Mutating a minibinder against thiamine-phosphate synthase

The target is thiamine-phosphate synthase from Pseudomonadota.

Target sequence: MISGLYAITPDEADTDLLLAKVEAALQGGIRVLQYRNKQASYKLQTQQASAILPLCKQHQVPFIINDSVELCLALNADGVHIGADDGNIAEVKARLGANKILGASCYNRFDLALSAQQAGATYVAFGACFASSTKPHAPVASLDLFKQANAQLHIPAVAIGGITLENVPSVIQAGANSIAVINAIFNADDVKLAAQQFARLFKESTLKATT

Starting binder sequence: SKIRKLILDFIDFVPSKKKYLKHPAAVLQLLKEEVEKADEITDSILLRAKFHFKNVIDYAEDTLDEKKQGISKKEKEEILKKAKKFLKKFKKLQ

The two are predicted to dock like this:
């Protein structure tokens, strides 16, 4: 079950630095880790994901590979996350098999989430939930999508994009099962503490939302 | 079997060079546990073993750096020679 604090790796070329940050995030209480490095060659992605997998296993945290079904299967990672440009969800599900996690980016569109569930996705993601200063005119994913997901889906929904300690409570109250962050954890001065703060706030907000 | 022994010997070689091959060594312990528990060496295990042999070679060629890790040119060449020898033996047994 996808729930809680979902961390996504930054585009970091230094494998030792990345591993130190991932270990700190794991110690801080992340519940899911996605390996993503769009700047890296396939060889570097292989080396970094190979090094991270044992850390995730040690902490009993599911390890998700961004985009690459081939890398997930070669490493025996726990699953894959794909977006609209990464191919047909049903075809990817067939390649992964029944026992792997498959996440699908659905942006701000609930119709994509319904289709993704029908095609065999294990979870869906909606984002960006909050506008960014670098893309002020980009469409945002309304938090009402999480209310719709709770009413009409039987798979978890993950919130991503612009999530901060200040807005976590509103995201959880709207019904998100998980919150995904990248730089708020991995670019923090103290990665472990940042992860702890998000994880604690997620737990507190979840308890408050269950009335 | 000969292929099981070769896979385990390769995995044990990598920890002996742990100073320089830290990241490849960590993931290979997962494979070691799988190979030790398996009744037979499946095609899935063989595919992943080949993947890991190649990954060690690629790591040593592309990532292992004399300045960063303090490895001599001679030590790096010895690691590569031995890893490539394992891969060659692995291919002959298939």
């Amino acid at each position: 079950m996808i729930s809680g604090l979902y961390a996504i790796t930054p585009d970091e070329a230094d494998t030792d630095l990345l591993l130190a940050k991932v270990e700190a995030a794991l110690q801080g209480g992340i519940r899911v880790l996605q390996y993503r490095n769009k700047q890296a060659s396939y060889k570097l992605q292989t080396q970094q994901a190979s090094a991270i997998l044992p850390l995730c296993k040690q902490h009993q945290v599911p390890f998700i590979i961004n985009d690459s079904v081939e890398l997930c299967l070669a490493l025996n990672a726990d699953g894959v996350h794909i977006g609209a440009d990464d191919g047909n969800i049903a075809e990817v599900k067939a390649r992964l098999g029944a026992n792997k996690i498959l996440g699908a980016s659905c942006y701000n569109r609930f119709d994509l989430a319904l289709s993704a569930q029908q095609a065999g996705a294990t979870y869906v993601a909606f984002g960006a939930c909050f506008a960014s200063s670098t893309k002020p005119h980009a469409p945002v994913a309304s938090l009402d999508l999480f209310k719709q997901a709770n009413a009409q889906l039987h798979i978890p929904a993950v919130a991503i994009g612009g999530i901060t300690l200040e807005n976590v409570p509103s995201v959880i109250q709207a019904g998100a099962n998980s919150i995904a962050v990248i730089n708020a954890i991995f670019n923090a001065d103290d990665v472990k503490l940042a992860a702890q703060q998000f994880a604690r706030l997620f737990k507190e907000s979840t308890l408050k939302a269950t009335t | 079997s000969k292929i099981r022994k070769l896979i385990l010997d390769f995995i044990d070689f990598v920890p002996s060079k742990k100073k320089y091959l830290k990241h490849p060594a960590a993931v290979l312990q997962l494979l070691k546990e799988e190979v030790e528990k398996a009744d037979e060496i499946t095609d899935s295990i063989l595919l992943r073993a080949k993947f890991h042999f190649k990954n060690v070679i690629d790591y040593a060629e592309d990532t292992l750096d004399e300045k960063k890790q303090g490895i001599s040119k001679k030590e790096k060449e010895e690691i590569l020679k031995k890893a490539k020898k394992f891969l060659k033996k692995f291919k002959k047994l298939q």

Every structure and effect described here is a computational prediction, with no laboratory measurement behind it.

The first variant of the binder is His23Phe/Leu30Ile/Asp62Asn. In helix 2, His23 lies against target Thr15, Leu19 and Ala51 and hydrogen-bonds to Asp16, while Leu30 meets target Leu53, Pro54 and Lys57. In helix 3, Asp62 forms a salt bridge with target Lys43. The combination is predicted to be very damaging. No reliable bound arrangement emerges, so new contacts are unknown, but removing both a hydrogen bond and a charge pair is a plausible cause.

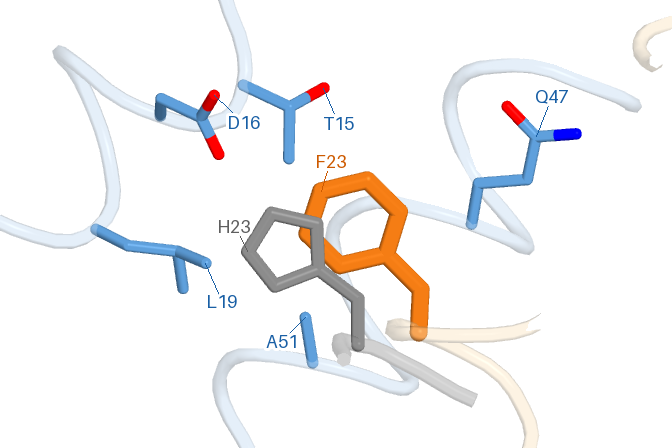
His23Phe beside target Thr15, Asp16, Leu19 and Ala51, with the old side chain gray, the new one orange and target residues blue. Only one of the repeated predictions is pictured each time, with dashes for its possible hydrogen bonds; the text follows the consensus of the predictions, so the two can differ.

Phe51His changes a helix 3 ring that rests on target Thr46, Ala74 and Leu75. This variant is a poorer predicted binder than the starting design, and its placement is uncertain. Histidine is smaller and more polar than phenylalanine, which probably suits this largely nonpolar patch less well.

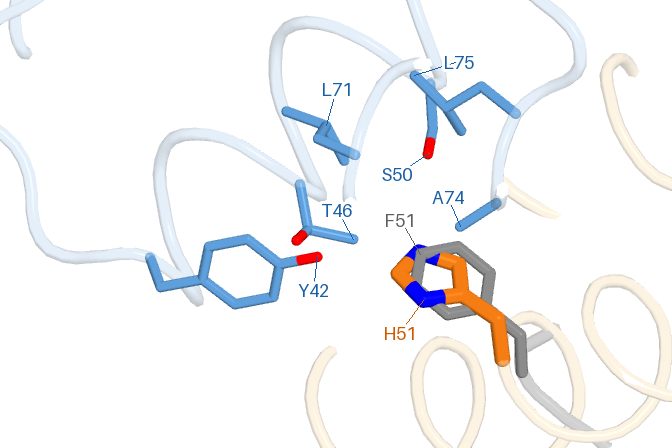
Phe51His with target Thr46, Leu71, Ala74 and Leu75.

His23Phe/Val27Lys/Lys68Arg alters the histidine bonded to target Asp16, a helix 2 valine touching target Ser50 and Pro54, and a loop lysine paired with target Asp14. It is predicted to diminish binding sharply, leaving no dependable complex. Phenylalanine cannot keep the hydrogen bond, and lysine may be too long and charged for the valine's place, though the effects cannot be separated.

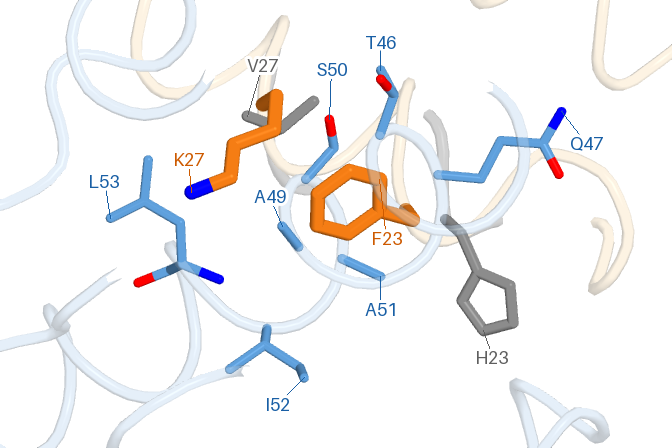
His23Phe and Val27Lys overlaid on the earlier design's pose, near target Gln47, Ser50, Ala51 and Leu53.

Next comes Ala26Val/Lys68Ile. Ala26, in helix 2, sits against target Pro54, and Lys68 supplies the salt bridge to target Asp14. The result is a far poorer predicted binder with no clear position on the target. Isoleucine gives up the charge, and the branched valine may crowd the proline.

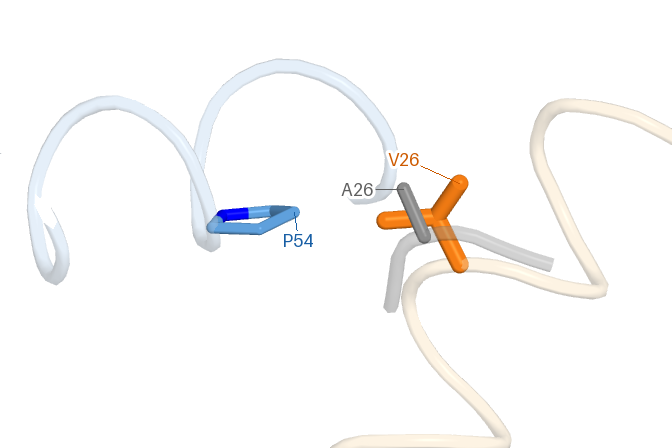
Ala26Val next to target Pro54.

Ala26Leu changes only the alanine facing target Pro54. It is predicted to be damaging. The new contacts cannot be read reliably, but both larger side chains tried here accompany losses, suggesting that room is limited.

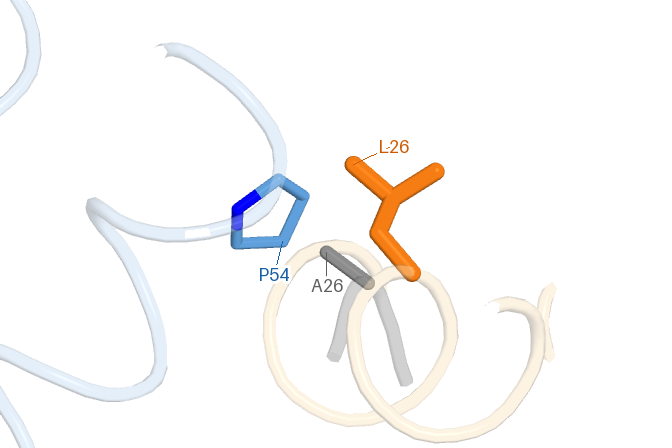
Ala26Leu next to target Pro54.

Phe51Trp/Asn55Thr replaces the ring on target Thr46, Ala74 and Leu75, along with a helix 3 asparagine that only grazes target Thr46, Gln47 and Ser50. The pair is predicted to diminish binding greatly, and the binder finds no convincing fit. Tryptophan may be too bulky, or threonine, which branches close to the backbone, may sit poorly in the helix.

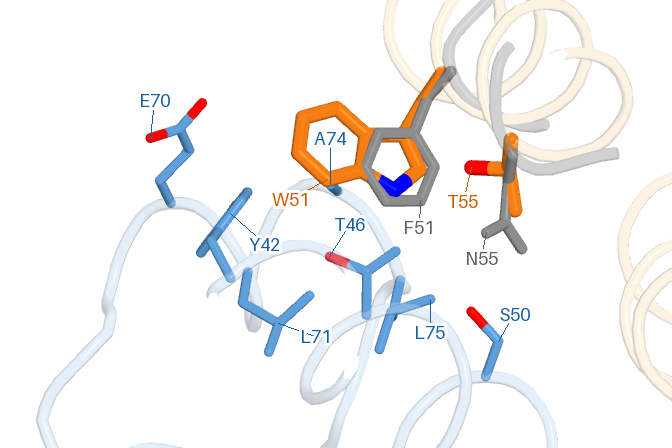
Phe51Trp and Asn55Thr with target Thr46, Ser50, Leu71, Ala74 and Leu75.

In His23Asn/Asp58Glu, the histidine on target Thr15, Asp16, Leu19 and Ala51 changes together with a helix 3 aspartate that touches target Lys43 and pairs with its charge. The predicted effect is severely damaging. With no trustworthy complex to inspect, the reasons are tentative: asparagine can hydrogen-bond but lacks a ring's packing surface, and the longer glutamate may misplace its charge.

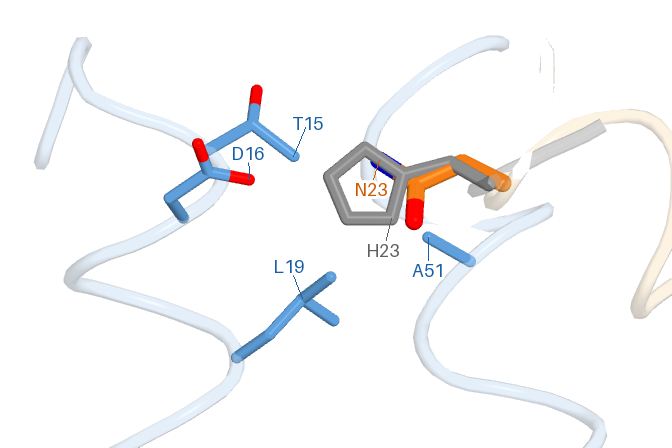
His23Asn with target Thr15, Asp16, Leu19 and Ala51.

His23Tyr/Asp43Glu takes the same histidine and a helix 3 aspartate that has no lasting contact with the target. This variant is predicted to boost binding and replaces the starting sequence as the working design. Tyr23 keeps the packing on target Thr15, Leu19 and Ala51, reaches Gln47, and hydrogen-bonds to both the side chain and backbone of Asp16, although binder Thr63 loses its hydrogen bond to target Gln47. Tyrosine offers both a ring and a hydrogen-bond donor, making it the likelier contributor, but it is not tested alone.

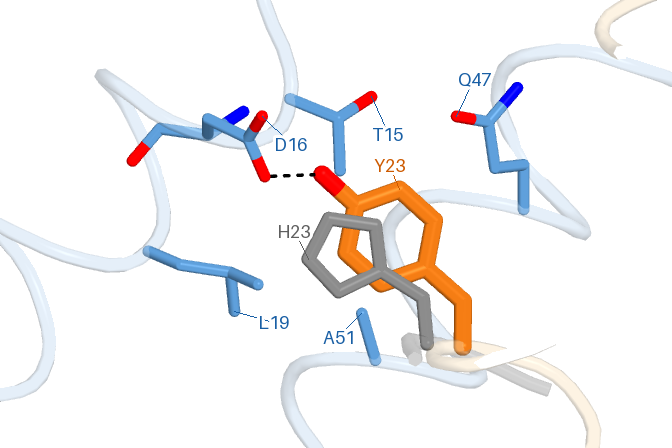
His23Tyr with target Thr15, Asp16, Leu19, Gln47 and Ala51.

Arg48Gln shortens and neutralizes a helix 3 side chain lying across target Leu73, Ala74 and Asn76. The mutation is predicted to be advantageous and is kept. Gln48 retains only the Asn76 contact, and Tyr23 leaves target Gln47. Elsewhere, binder Leu47 gains target Leu73, binder Val27 settles on target Pro54, and binder Glu34 hydrogen-bonds to target Asn76. Removing the long arginine may let these neighbors approach more closely.

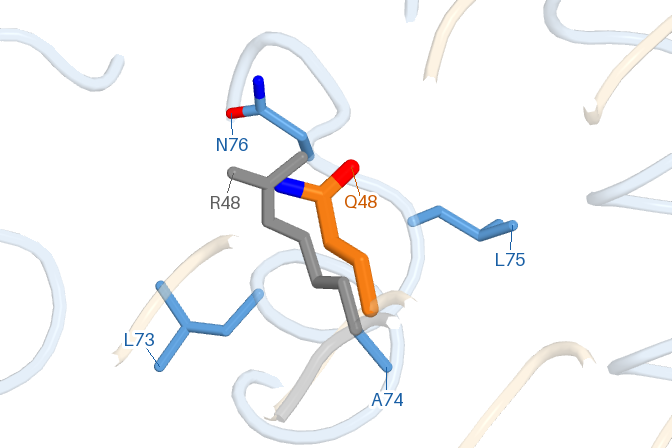
Arg48Gln with target Leu73, Ala74, Leu75 and Asn76.

Leu6Asn/Gln48Val/Phe53Met/Asn55Leu follows. Leu6 in helix 1 and Phe53 in helix 3 have no stable target contacts, Gln48 touches target Asn76, and Asn55 skims target Thr46, Gln47 and Ser50. The variant is a better predicted binder, and all four mutations enter the working design. Leu55 now rests on target Thr46, whereas Val48 only brushes target Leu73 through Asn76. Binder Tyr23, Val27 and Tyr59 pick up target Ser50, Leu53 and Lys43, respectively, while Ala26 and Val27 leave target Pro54 and Phe51 leaves target Leu71. Leucine's nonpolar surface and preference for helices could explain the gain, though its share is unknown.

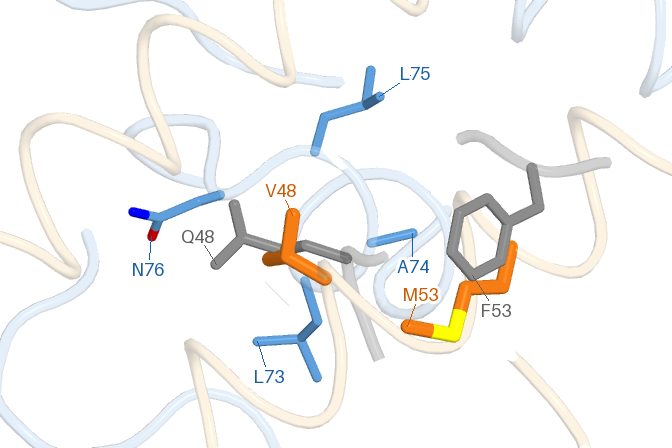
Gln48Val and Phe53Met, shown with target Leu73, Ala74, Leu75 and Asn76.

Leu47Trp/Phe51Ile/His52Tyr changes three helix 3 residues around target Ala74. Leu47 touches it and target Leu73, Phe51 touches it and target Thr46, and His52 makes glancing contact with it and target Leu75. These mutations are predicted to be highly damaging, with no well-defined complex. Enlarging two side chains while removing the ring between them probably spoils the match in shape.

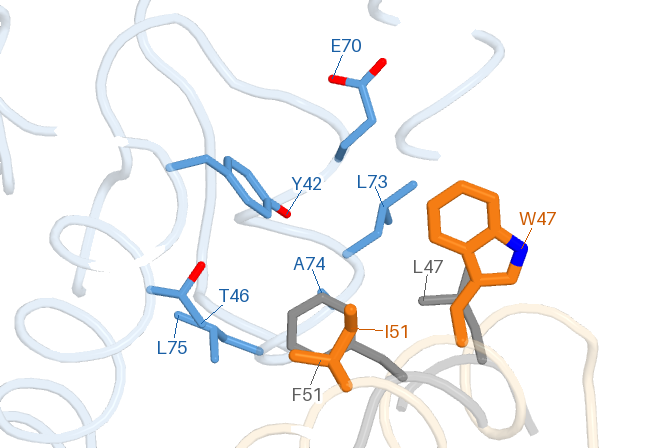
Phe51Ile and Leu47Trp with target Thr46, Leu73, Ala74 and Leu75.

Tyr23Thr/Phe51Ile/Leu55Asn replaces the tyrosine that bonds to target Asp16 and spans Thr15, Leu19, Gln47, Ser50 and Ala51, plus the two binder residues on target Thr46. It is a much poorer predicted binder and cannot be placed with confidence. Losing two rings and a leucine likely strips away too much packing surface.

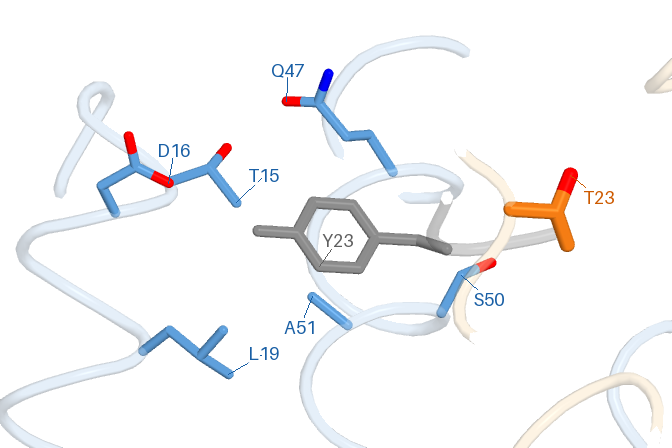
Tyr23Thr overlaid on the earlier design's pose, near target Thr15, Asp16, Leu19 and Ala51.

Pro15Gly/Val48Gln/Ala60Val restores glutamine where valine lightly touches target Leu73 through Asn76. Neither Pro15 in helix 1 nor Ala60 in helix 3 contacts the target consistently. The set is predicted to boost binding and is carried forward. Gln48 regains target Asn76, Phe51 adds target Leu71 and Leu75, and Val27 moves from target Leu53 back to Pro54, while Tyr23 and Tyr59 release target Ser50 and Lys43, respectively. Better seating of Phe51 may help. Since exchanges in both directions at position 48 accompany gains, the contacts do not show which mutation is responsible.

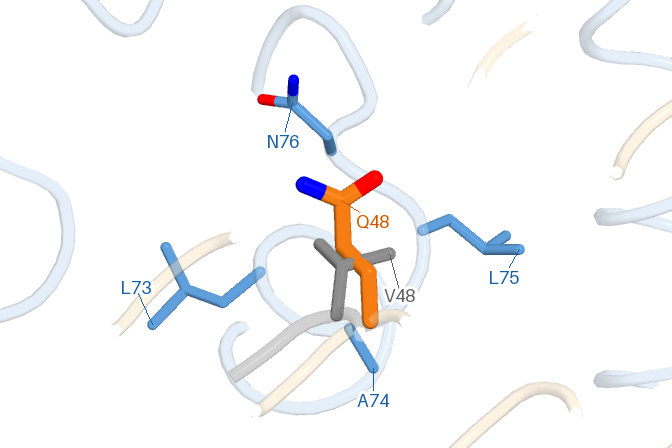
Val48Gln with target Leu73, Ala74, Leu75 and Asn76.

Val27Ala trims the helix 2 side chain on target Ser50 and Pro54. It is predicted to be tolerated, with essentially no change, and the working design keeps valine. Ala27 still touches Ser50 but not Pro54, and binder Leu55 loses target Gln47, so those two contacts appear dispensable.

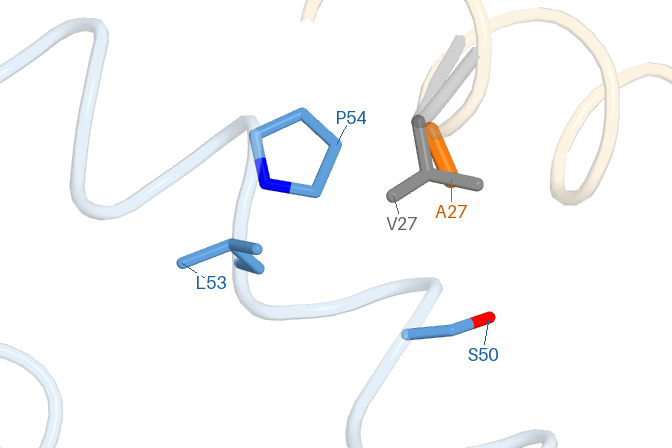
Val27Ala with target Ser50, Leu53 and Pro54.

Val27Asn/Leu30Gln/Leu47Phe/Tyr59Asp spans both contacting helices. Val27 and Leu30 together cover target Ser50, Leu53, Pro54 and Lys57, Leu47 meets target Leu73 and Ala74, and Tyr59 lies on target Gln47. The variant is predicted to diminish binding steeply and yields no reliable arrangement. Making three packing residues more polar probably weakens hydrophobic contact, although the larger Phe47 could also interfere.

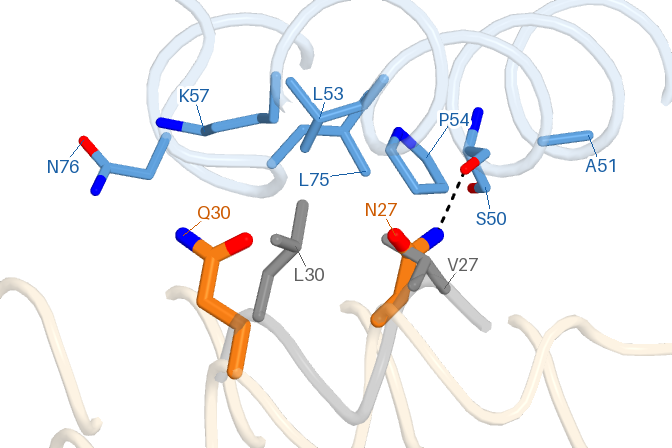
Leu30Gln and Val27Asn with target Ser50, Leu53, Pro54 and Lys57.

The best design overall is therefore the one produced by Pro15Gly/Val48Gln/Ala60Val. It differs from the start by Leu6Asn/Pro15Gly/His23Tyr/Asp43Glu/Arg48Gln/Phe53Met/Asn55Leu/Ala60Val and is a far better predicted binder, with a confidently modelled interface.

Final binder sequence: SKIRKNILDFIDFVGSKKKYLKYPAAVLQLLKEEVEKADEITESILLQAKFHMKLVIDYVEDTLDEKKQGISKKEKEEILKKAKKFLKKFKKLQ

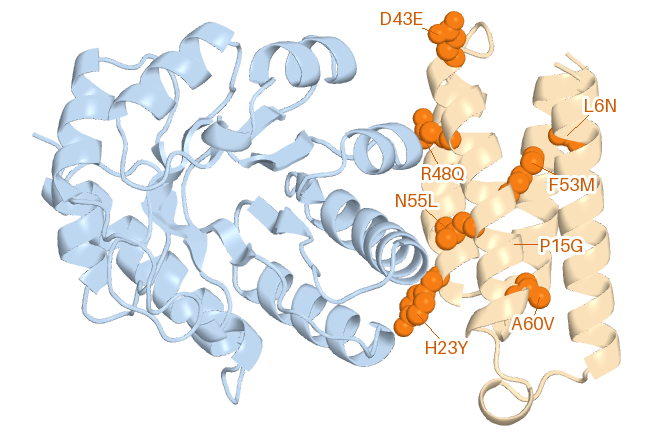
The final complex, with the target pale blue, the binder pale orange and side chains that differ from the start as orange spheres.

The predictions favor a binder whose helices 2 and 3 present nonpolar packing bordered by polar contacts. On helix 2, they favor a hydrogen-bonding ring at position 23, with tyrosine covering target Thr15, Leu19 and Ala51 and bonding to Asp16. Position 26 does best small, position 27 accepts valine or alanine, and Leu30 stays against target Leu53, Pro54 and Lys57. On helix 3, they favor phenylalanine at 51 for target Thr46, Leu71, Ala74 and Leu75, flanked by leucines at 47 and 55, and glutamine over arginine at 48. The modelled border pairs binder Glu34 and Gln48 with target Asn76, binder Tyr59 and Thr63 with target Gln47, and binder Asp58 and Asp62 with target Lys43, though most of these are never tested singly.

The clearest changes to avoid are leucine at 26 and histidine at 51, each predicted to be damaging alone. Combined mutations also argue, less directly, against removing the ring or hydrogen-bonding group at 23, placing polar residues at 27 and 30, enlarging 47, or putting tryptophan or isoleucine at 51.